# Fitting a nanobody to a greasy patch with acidic edges

A surface that mixes exposed hydrophobic side chains with carboxylates poses a chemical problem: a binder has to cover the former without stripping water from the latter and leaving them unpaired. The site studied here, on a bacterial JAB domain-containing protein, was such a surface, and the binder was a nanobody.

Target: MKDLFDYYEGEQERCGLIIDGAIFETPNVHPDPKEGFEIDAADVVRYIDQIEGIWHTHPGASSVLSGADKAYMEMWPDVSHFIVGLEGITEYKVENGVVLDANHIPR

Starting nanobody: DVQLQESGGGLVQAGGSLRLSCAASGSLSDYDHVGWWRQAPGKEREFVARILGGLVPVLADSVKGRFTISIDSAENTLALQMNRLKPEDTAVYYCFAYKYRFYWGQGTQVTVSS

The predicted pose of the binder on its target:
Amino acid sequence: MKDLFDYYEGEQERCGLIIDGAIFETPNVHPDPKEGFEIDAADVVRYIDQIEGIWHTHPGASSVLSGADKAYMEMWPDVSHFIVGLEGITEYKVENGVVLDANHIPR
Amino acid sequence: DVQLQESGGGLVQAGGSLRLSCAASGSLSDYDHVGWWRQAPGKEREFVARILGGLVPVLADSVKGRFTISIDSAENTLALQMNRLKPEDTAVYYCFAYKYRFYWGQGTQVTVSS
């Protein structure tokens, strides 16, 4: 997943899906995209059985999850979560209801 | 902002069943995710179940095969059917709706006795 670094650009959060091992960017439909991300539910439903991961970027910040990120990840226990930050990419997984650091890819 | 009100909690014997309901002040179809969280005394909150886009249920591993989540769009209510209840299911159960941010109900207590 180090190709996610290619999406670390601009001042707004970017987001998307991992489908069949490939990065798929989706429009960030959050009303304040500098402060958060939202993937349109229609895109999520369309690909629901194929989603392996969900990713987003933290412009100007680290790959450490926020409280909002943690709550979002808890709703998605069956996929990998990737945050792209200044220092690298952190993969999070949900195991037994707990969000855990699963991997880190340094820049 | 949507207001959410849970009902149907109570005391039940282990192995029993209980059905929670959540009424909403606005259309649940306006939200990307609607579902249930729970919090046991002295523990962090725990995701239980949600429906994505009004169609696709997702359940936590701890409740898969025992709980069923559904929406009644005509009644604009969200339900959680809980079967084969265990003492570790004892918690306050919160209805939630999500679009850009979380909206929470006030909670309903479920107590499972051995």

Residues are numbered sequentially along each chain, not by an antibody scheme. All structures and outcomes were computed, and none was measured.

At the start, the nanobody's framework and CDR loops surrounded target M75. CDR2 reached the target's V44, V45, I48 and W76, while target E38, E74 and D78 presented acidic groups. Every mutation below was in the nanobody, and each variant was compared with the reference, the best design up to that point.

## Variant 1

L55->I + V58->L ranked better than the starting design and became the reference. In CDR2, V58 had only grazed target M75 and P77, whereas the longer leucine settled against P77. Position 55 went from no steady contact to brushing target V45. Nearby, binder R50 and L52 lost some packing. Better cover of the nonpolar proline ring may explain the gain, although the two mutations were not separated.

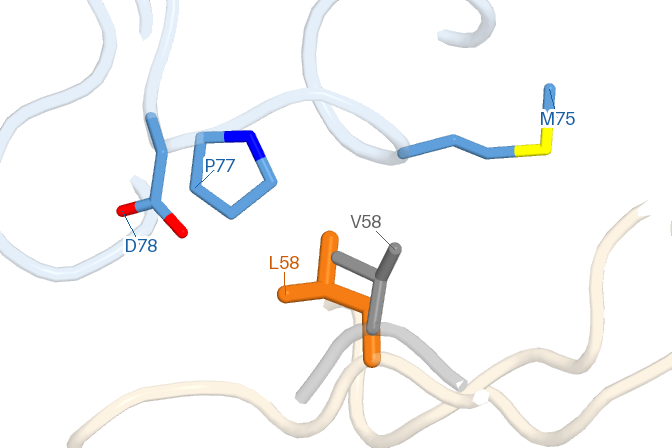
V58->L beside target M75, P77 and D78, with the old side chain gray, the new one orange and target residues blue. The close-ups each come from a single predicted structure, whose polar contacts are dashed; the text follows the consensus of the predictions, so the two can differ.

## Variant 2

With D32->M, the modelled interface deteriorated. This CDR1 aspartate had rested on target A41, near the like charge of E38. Methionine removed that repulsion and added packing on target V44, yet still lost, perhaps because a position beside a carboxylate is better served by a polar group.

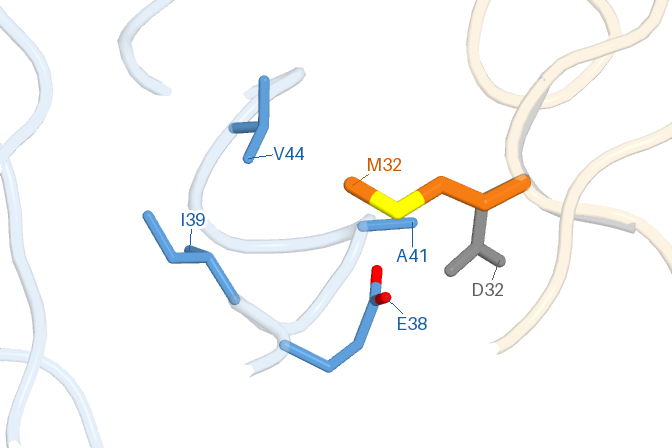
D32->M with target E38, I39, A41 and V44.

## Variant 3

D32->N + V56->I + R101->G improved the modelled interface, and all three were carried forward. Asparagine, similar in shape to aspartate but neutral and able to donate hydrogen bonds, kept the contact with target A41 and bonded to E38, while binder Y98 lost its own bond to E38. In CDR2, V56 had scarcely reached target I48; isoleucine packed against both V45 and I48. Position 101 made no steady contact either way. Both new interactions were plausible contributors.

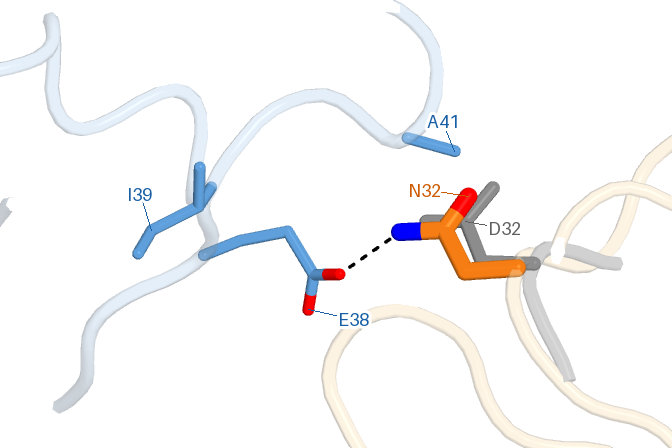
D32->N with target E38, I39 and A41.

## Variant 4

I56->V + L58->A + G101->D ranked about level with the reference, which was kept. Valine held target I48 but lost V45, alanine only skimmed M75 and P77, and position 101 stayed out of contact. Elsewhere, binder K64 gained a salt bridge to target D78 and binder R50 packed on M75, which may have offset the thinner packing.

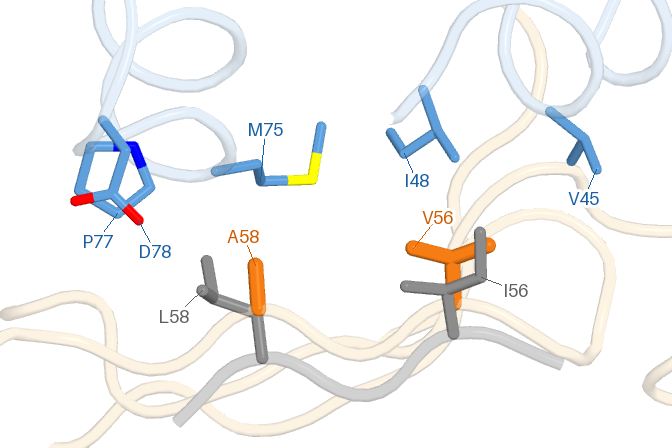
I56->V + L58->A with target V45, I48, M75, P77 and D78.

## Variant 5

L52->F + Y100->R ranked far worse, and no reliable complex was predicted. In the reference, L52 in CDR2 had lain against target V44, V45, I48 and W76. Y100 in CDR3 had packed on target H30, P31 and E38, with a backbone hydrogen bond to E38. Arginine might seem a natural partner for that glutamate, but without a trustworthy pose neither it nor the bulkier phenylalanine could be assessed separately.

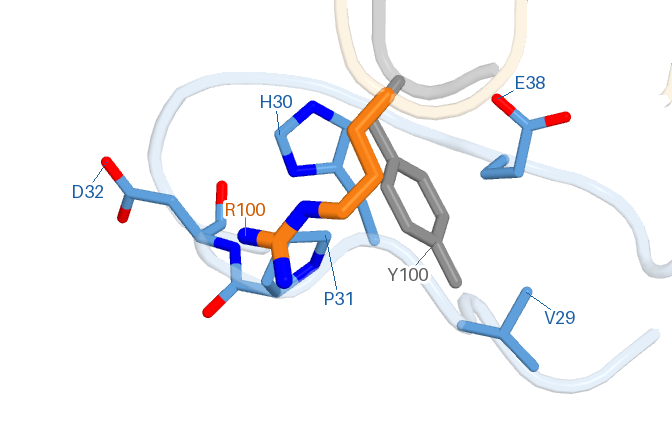
Y100->R overlaid on the reference pose, with target V29, H30, P31, D32 and E38.

## Variant 6

The single mutation I56->Y ranked worse. Tyrosine packed on the same target residues as isoleucine, V45 and I48, and binder Y98 even regained its hydrogen bond to E38. The contacts did not explain the decline, though a compact aliphatic group may fit these branched side chains more closely than a flat ring.

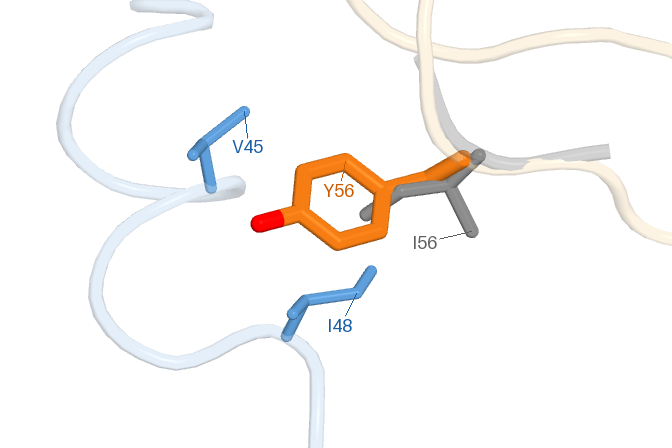
I56->Y with target V45 and I48.

## Variant 7

The modelled interface improved with L52->I, giving a new reference. Isoleucine kept target V44 and W76 but gave up V45 and I48. Meanwhile, binder R50 regained packing on target M75 and W76, and binder F47 packed on P77, although binder H33 lost W76. Moving the side chain's branch closer to the backbone may have let its neighbours seat better, even as the residue itself touched less.

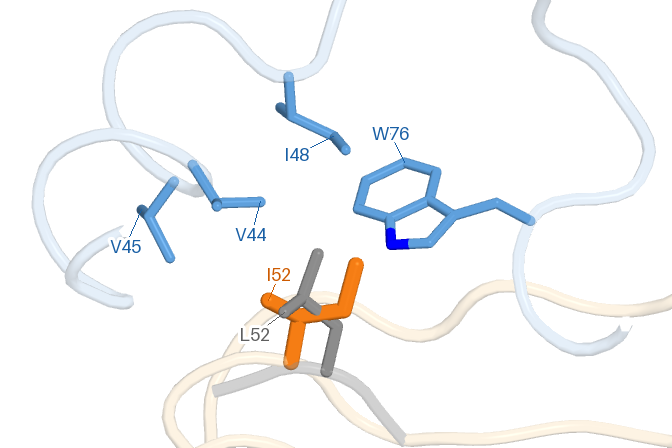
L52->I with target V44, V45, I48 and W76.

## Variant 8

R50->K + I52->P + Y98->S ranked far worse and yielded no dependable pose. R50 had hydrogen-bonded to the backbone of target M75 and packed on M75 and W76, I52 had covered V44 and W76, and Y98 had lain on Y72 and M75 while bonding to E38. Lysine lacks arginine's flat guanidinium group, proline constrains the backbone, and serine has no ring. Any of these could have been responsible.

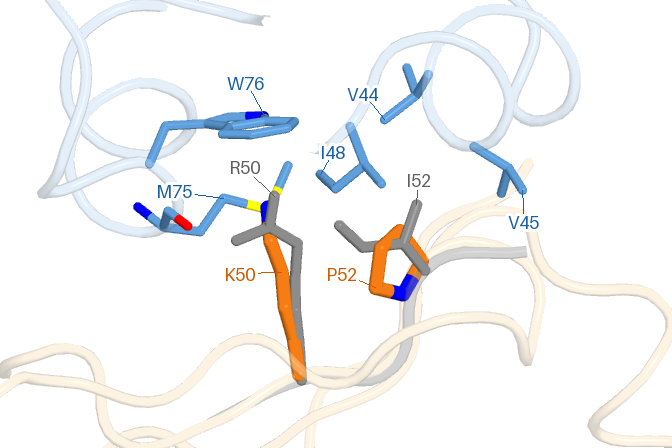
R50->K + I52->P overlaid on the reference pose, with target V44, V45, I48, M75 and W76.

## Variant 9

G53->M + Y100->E + F102->Y also ranked far worse, leaving the binding mode uncertain. G53 had sat just within reach of target A41 and V45, where a long side chain might not fit. Glutamate at 100 would bring a like charge toward target E38, and tyrosine would add a hydroxyl where F102 had packed on target A71, Y72 and M75. These remained possible causes only.

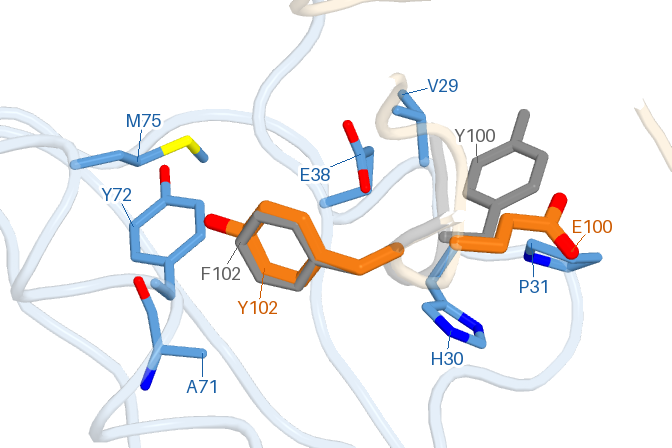
Y100->E + F102->Y overlaid on the reference pose, with target V29, H30, P31, E38, A71, Y72 and M75.

## Variant 10

For R50->I + Y98->F + Y100->M, the ranking was far worse and no credible pose emerged. Isoleucine could not reproduce arginine's hydrogen bond to the backbone of target M75, and phenylalanine lacked the hydroxyl with which Y98 could bond to target E38. Methionine replaced the ring on target H30 and P31. Lost polar groups may have mattered, but none was tested alone.

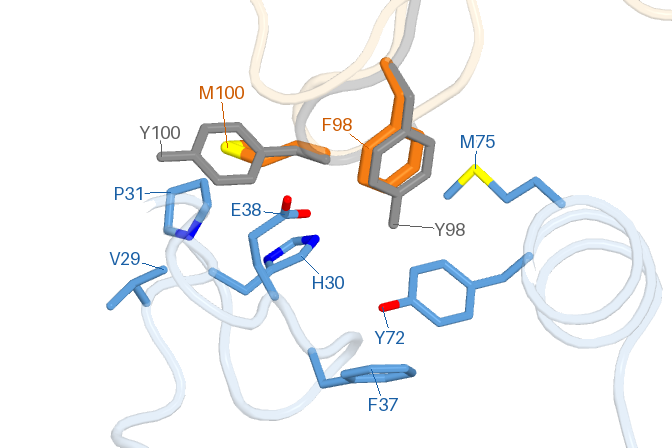
Y98->F + Y100->M overlaid on the reference pose, with target V29, H30, P31, F37, E38, Y72 and M75.

## Variant 11

The modelled interface deteriorated sharply with Y100->W + F102->L. Tryptophan still packed on target H30, P31 and E38, but the backbone hydrogen bond to E38 disappeared. Leucine barely reached target A71, where phenylalanine had covered A71, Y72 and M75, and binder F47 lost contact with target E74. Both ends of this CDR3 segment thus seemed to have loosened.

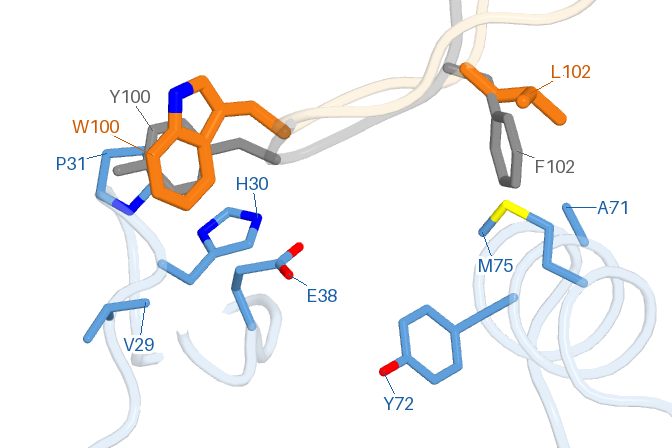
Y100->W + F102->L with target V29, H30, P31, E38, A71, Y72 and M75.

## Variant 12

On its own, F96->V ranked worse. The phenylalanine in CDR3 had packed on target M75, and valine made no steady contact. Framework E44 also came near the like charge of target E74. Methionine packs well against aromatic rings, and valine was probably too short to substitute.

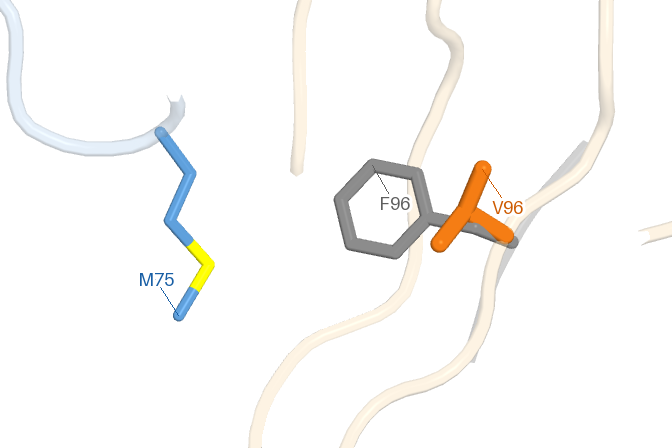
F96->V with target M75.

## Variant 13

F102->P caused a large deterioration of the modelled interface. Packing on target A71, Y72 and M75 vanished, and proline made no lasting contact in its place. This single mutation suggested that the ring was important, although proline may also have distorted CDR3.

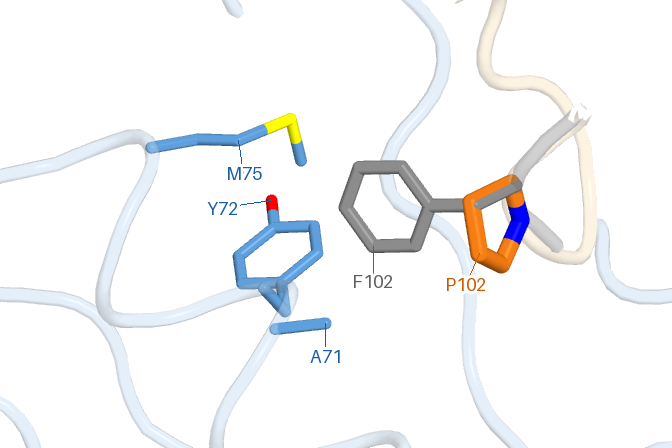
F102->P with target A71, Y72 and M75.

## Variant 14

N32->I + Y100->L ranked far worse. Leucine preserved the tyrosine's contacts with target H30, P31 and E38, including the backbone hydrogen bond. Isoleucine kept target A41 but replaced asparagine's hydrogen bond to E38 with plain packing. The carboxylate was now flanked by two hydrocarbon side chains, a likely penalty that echoed variant 2.

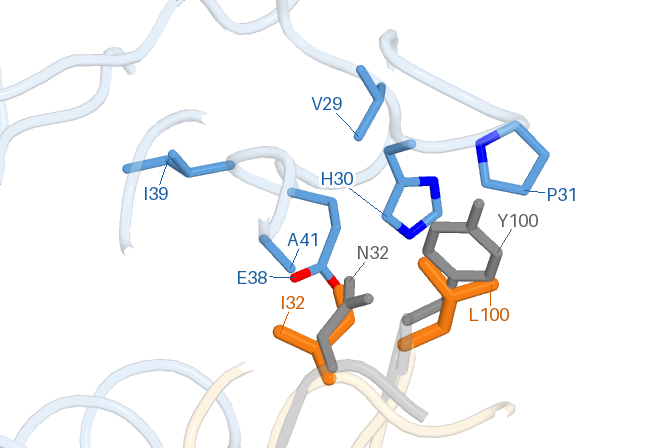
N32->I + Y100->L with target V29, H30, P31, E38, I39 and A41.

## Variant 15

L58->Y + Y100->S ranked better and was adopted as the reference. Tyrosine at 58 kept leucine's packing on target W76 and P77, extended it to D78, and hydrogen-bonded to both the side chain and backbone of D78. Serine at 100 still touched target H30 and P31 and kept the backbone bond to E38, while exchanging packing on E38 for another hydrogen bond. Each mutation gave an acidic residue a neutral donor, so either or both could have helped.

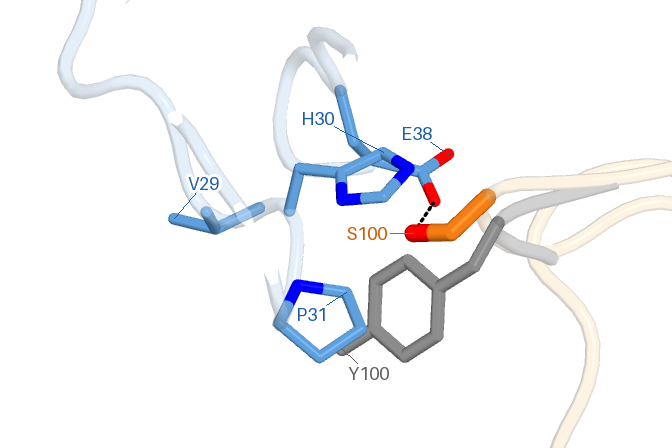
Y100->S with target V29, H30, P31 and E38.

## Variant 16

I52->G + Y58->M ranked far worse, with no convincing complex. Glycine removed the side chain that had covered target V44 and W76, and methionine could not supply tyrosine's hydrogen bonds to target D78. The combined loss may have left CDR2 poorly anchored.

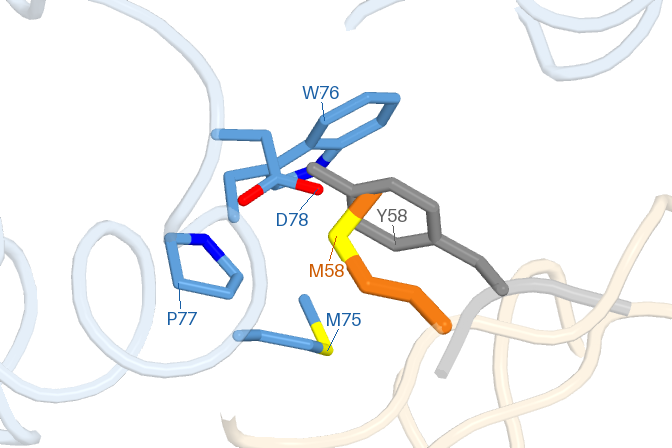
Y58->M with target M75, W76, P77 and D78.

## Variant 17

No pose could be trusted for N32->L + R50->Y + Y58->H, which ranked far worse. The mutations replaced three hydrogen-bonding residues at once: the partners of target E38, the M75 backbone and D78. Leucine has no side-chain donor, while tyrosine and histidine would hold theirs in different places from the originals. Their separate effects were unknown.

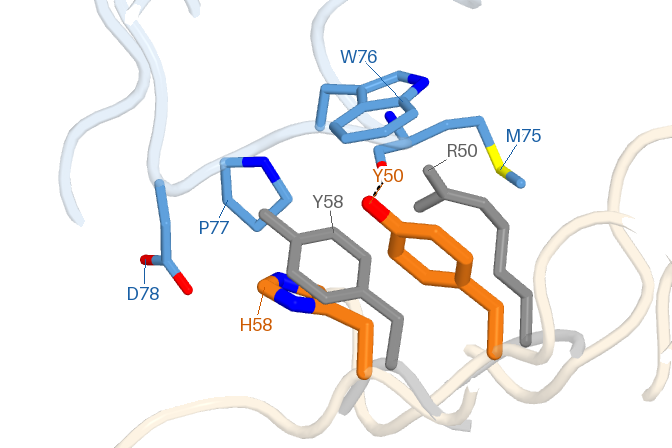
R50->Y + Y58->H with target M75, W76, P77 and D78.

## Variant 18

With I52->F + Y58->F, the modelled interface deteriorated markedly. F52 packed on target A41, V44 and V45 but no longer on W76. F58 lost the hydrogen bonds to target D78 and shifted from P77 toward I48, keeping W76. Binder F47 also lost P77. A few new contacts appeared elsewhere, but CDR2 seemed to have slid into a poorer fit.

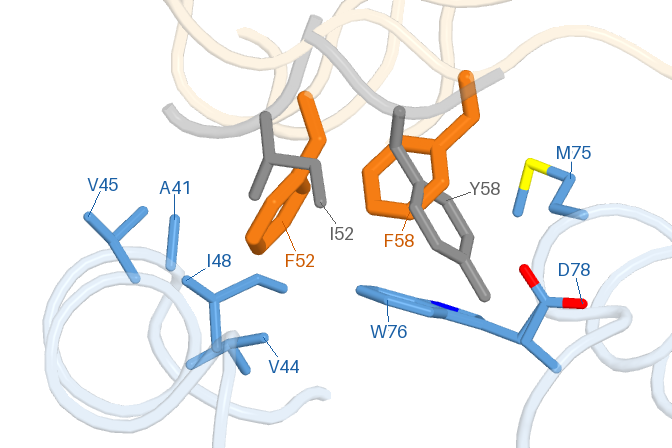
I52->F + Y58->F with target A41, V44, V45, I48, M75, W76 and D78.

## Variant 19

Y58->V + Y98->Q + F102->L ranked far worse. Valine retained only target P77, glutamine lost Y72 and merely brushed M75, and leucine made no steady contact. Binder H33 also came off target M75 and bonded to E38 in place of binder N32. Removing three rings probably uncovered too much of the hydrophobic patch.

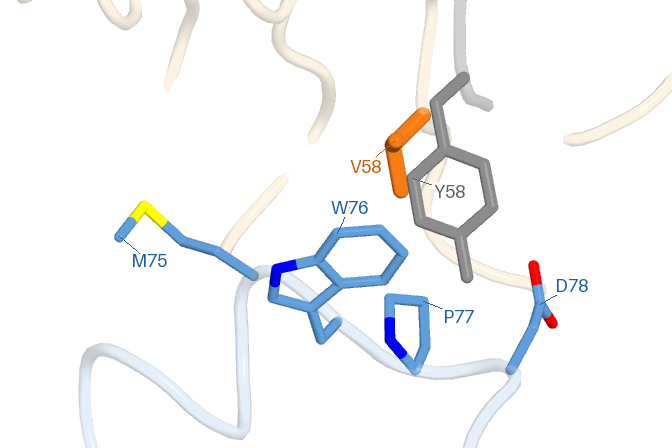
Y58->V with target M75, W76, P77 and D78.

## What the target wanted

The best design was variant 15, which carried D32->N + L52->I + L55->I + V56->I + V58->Y + Y100->S + R101->G. It ranked far better than the start and had a confidently predicted interface.

Final nanobody: DVQLQESGGGLVQAGGSLRLSCAASGSLSDYNHVGWWRQAPGKEREFVARIIGGIIPYLADSVKGRFTISIDSAENTLALQMNRLKPEDTAVYYCFAYKSGFYWGQGTQVTVSS

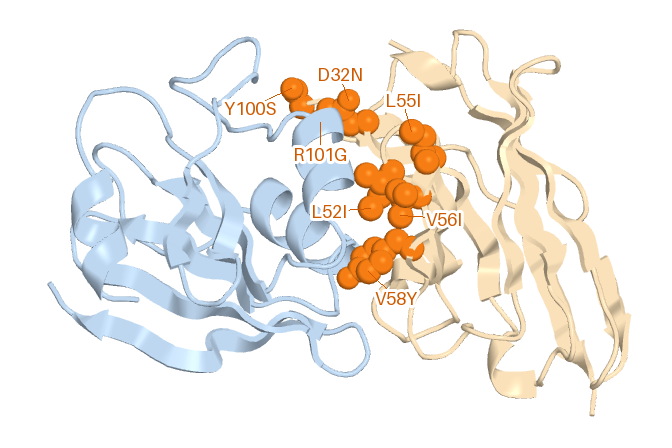
The whole final complex, with the target pale blue, the nanobody pale orange and side chains that differ from the start as orange spheres.

The predictions favored an aromatic enclosure around target M75. Single mutations supported keeping binder F96 and F102, while Y98 and R50, the latter bonded to the M75 backbone, were replaced only within combinations that ranked far worse. Binder H33, W37 and F47 completed the enclosure. They were never varied, nor were E44, R45 and K64, which formed salt bridges with target K70, E74 and D78, respectively.

Against target V44, V45, I48 and W76, the predictions favored branched aliphatic side chains, with isoleucine at binder positions 52 and 56. At the acidic edges they favored neutral hydrogen-bond donors: binder N32 and S100 for target E38, and Y58 for D78, although each arrived alongside other mutations.

The changes to avoid, by the same predictions, were hydrophobic residues at 32, aromatic rings at 52 or 56, and removal of the rings around target M75.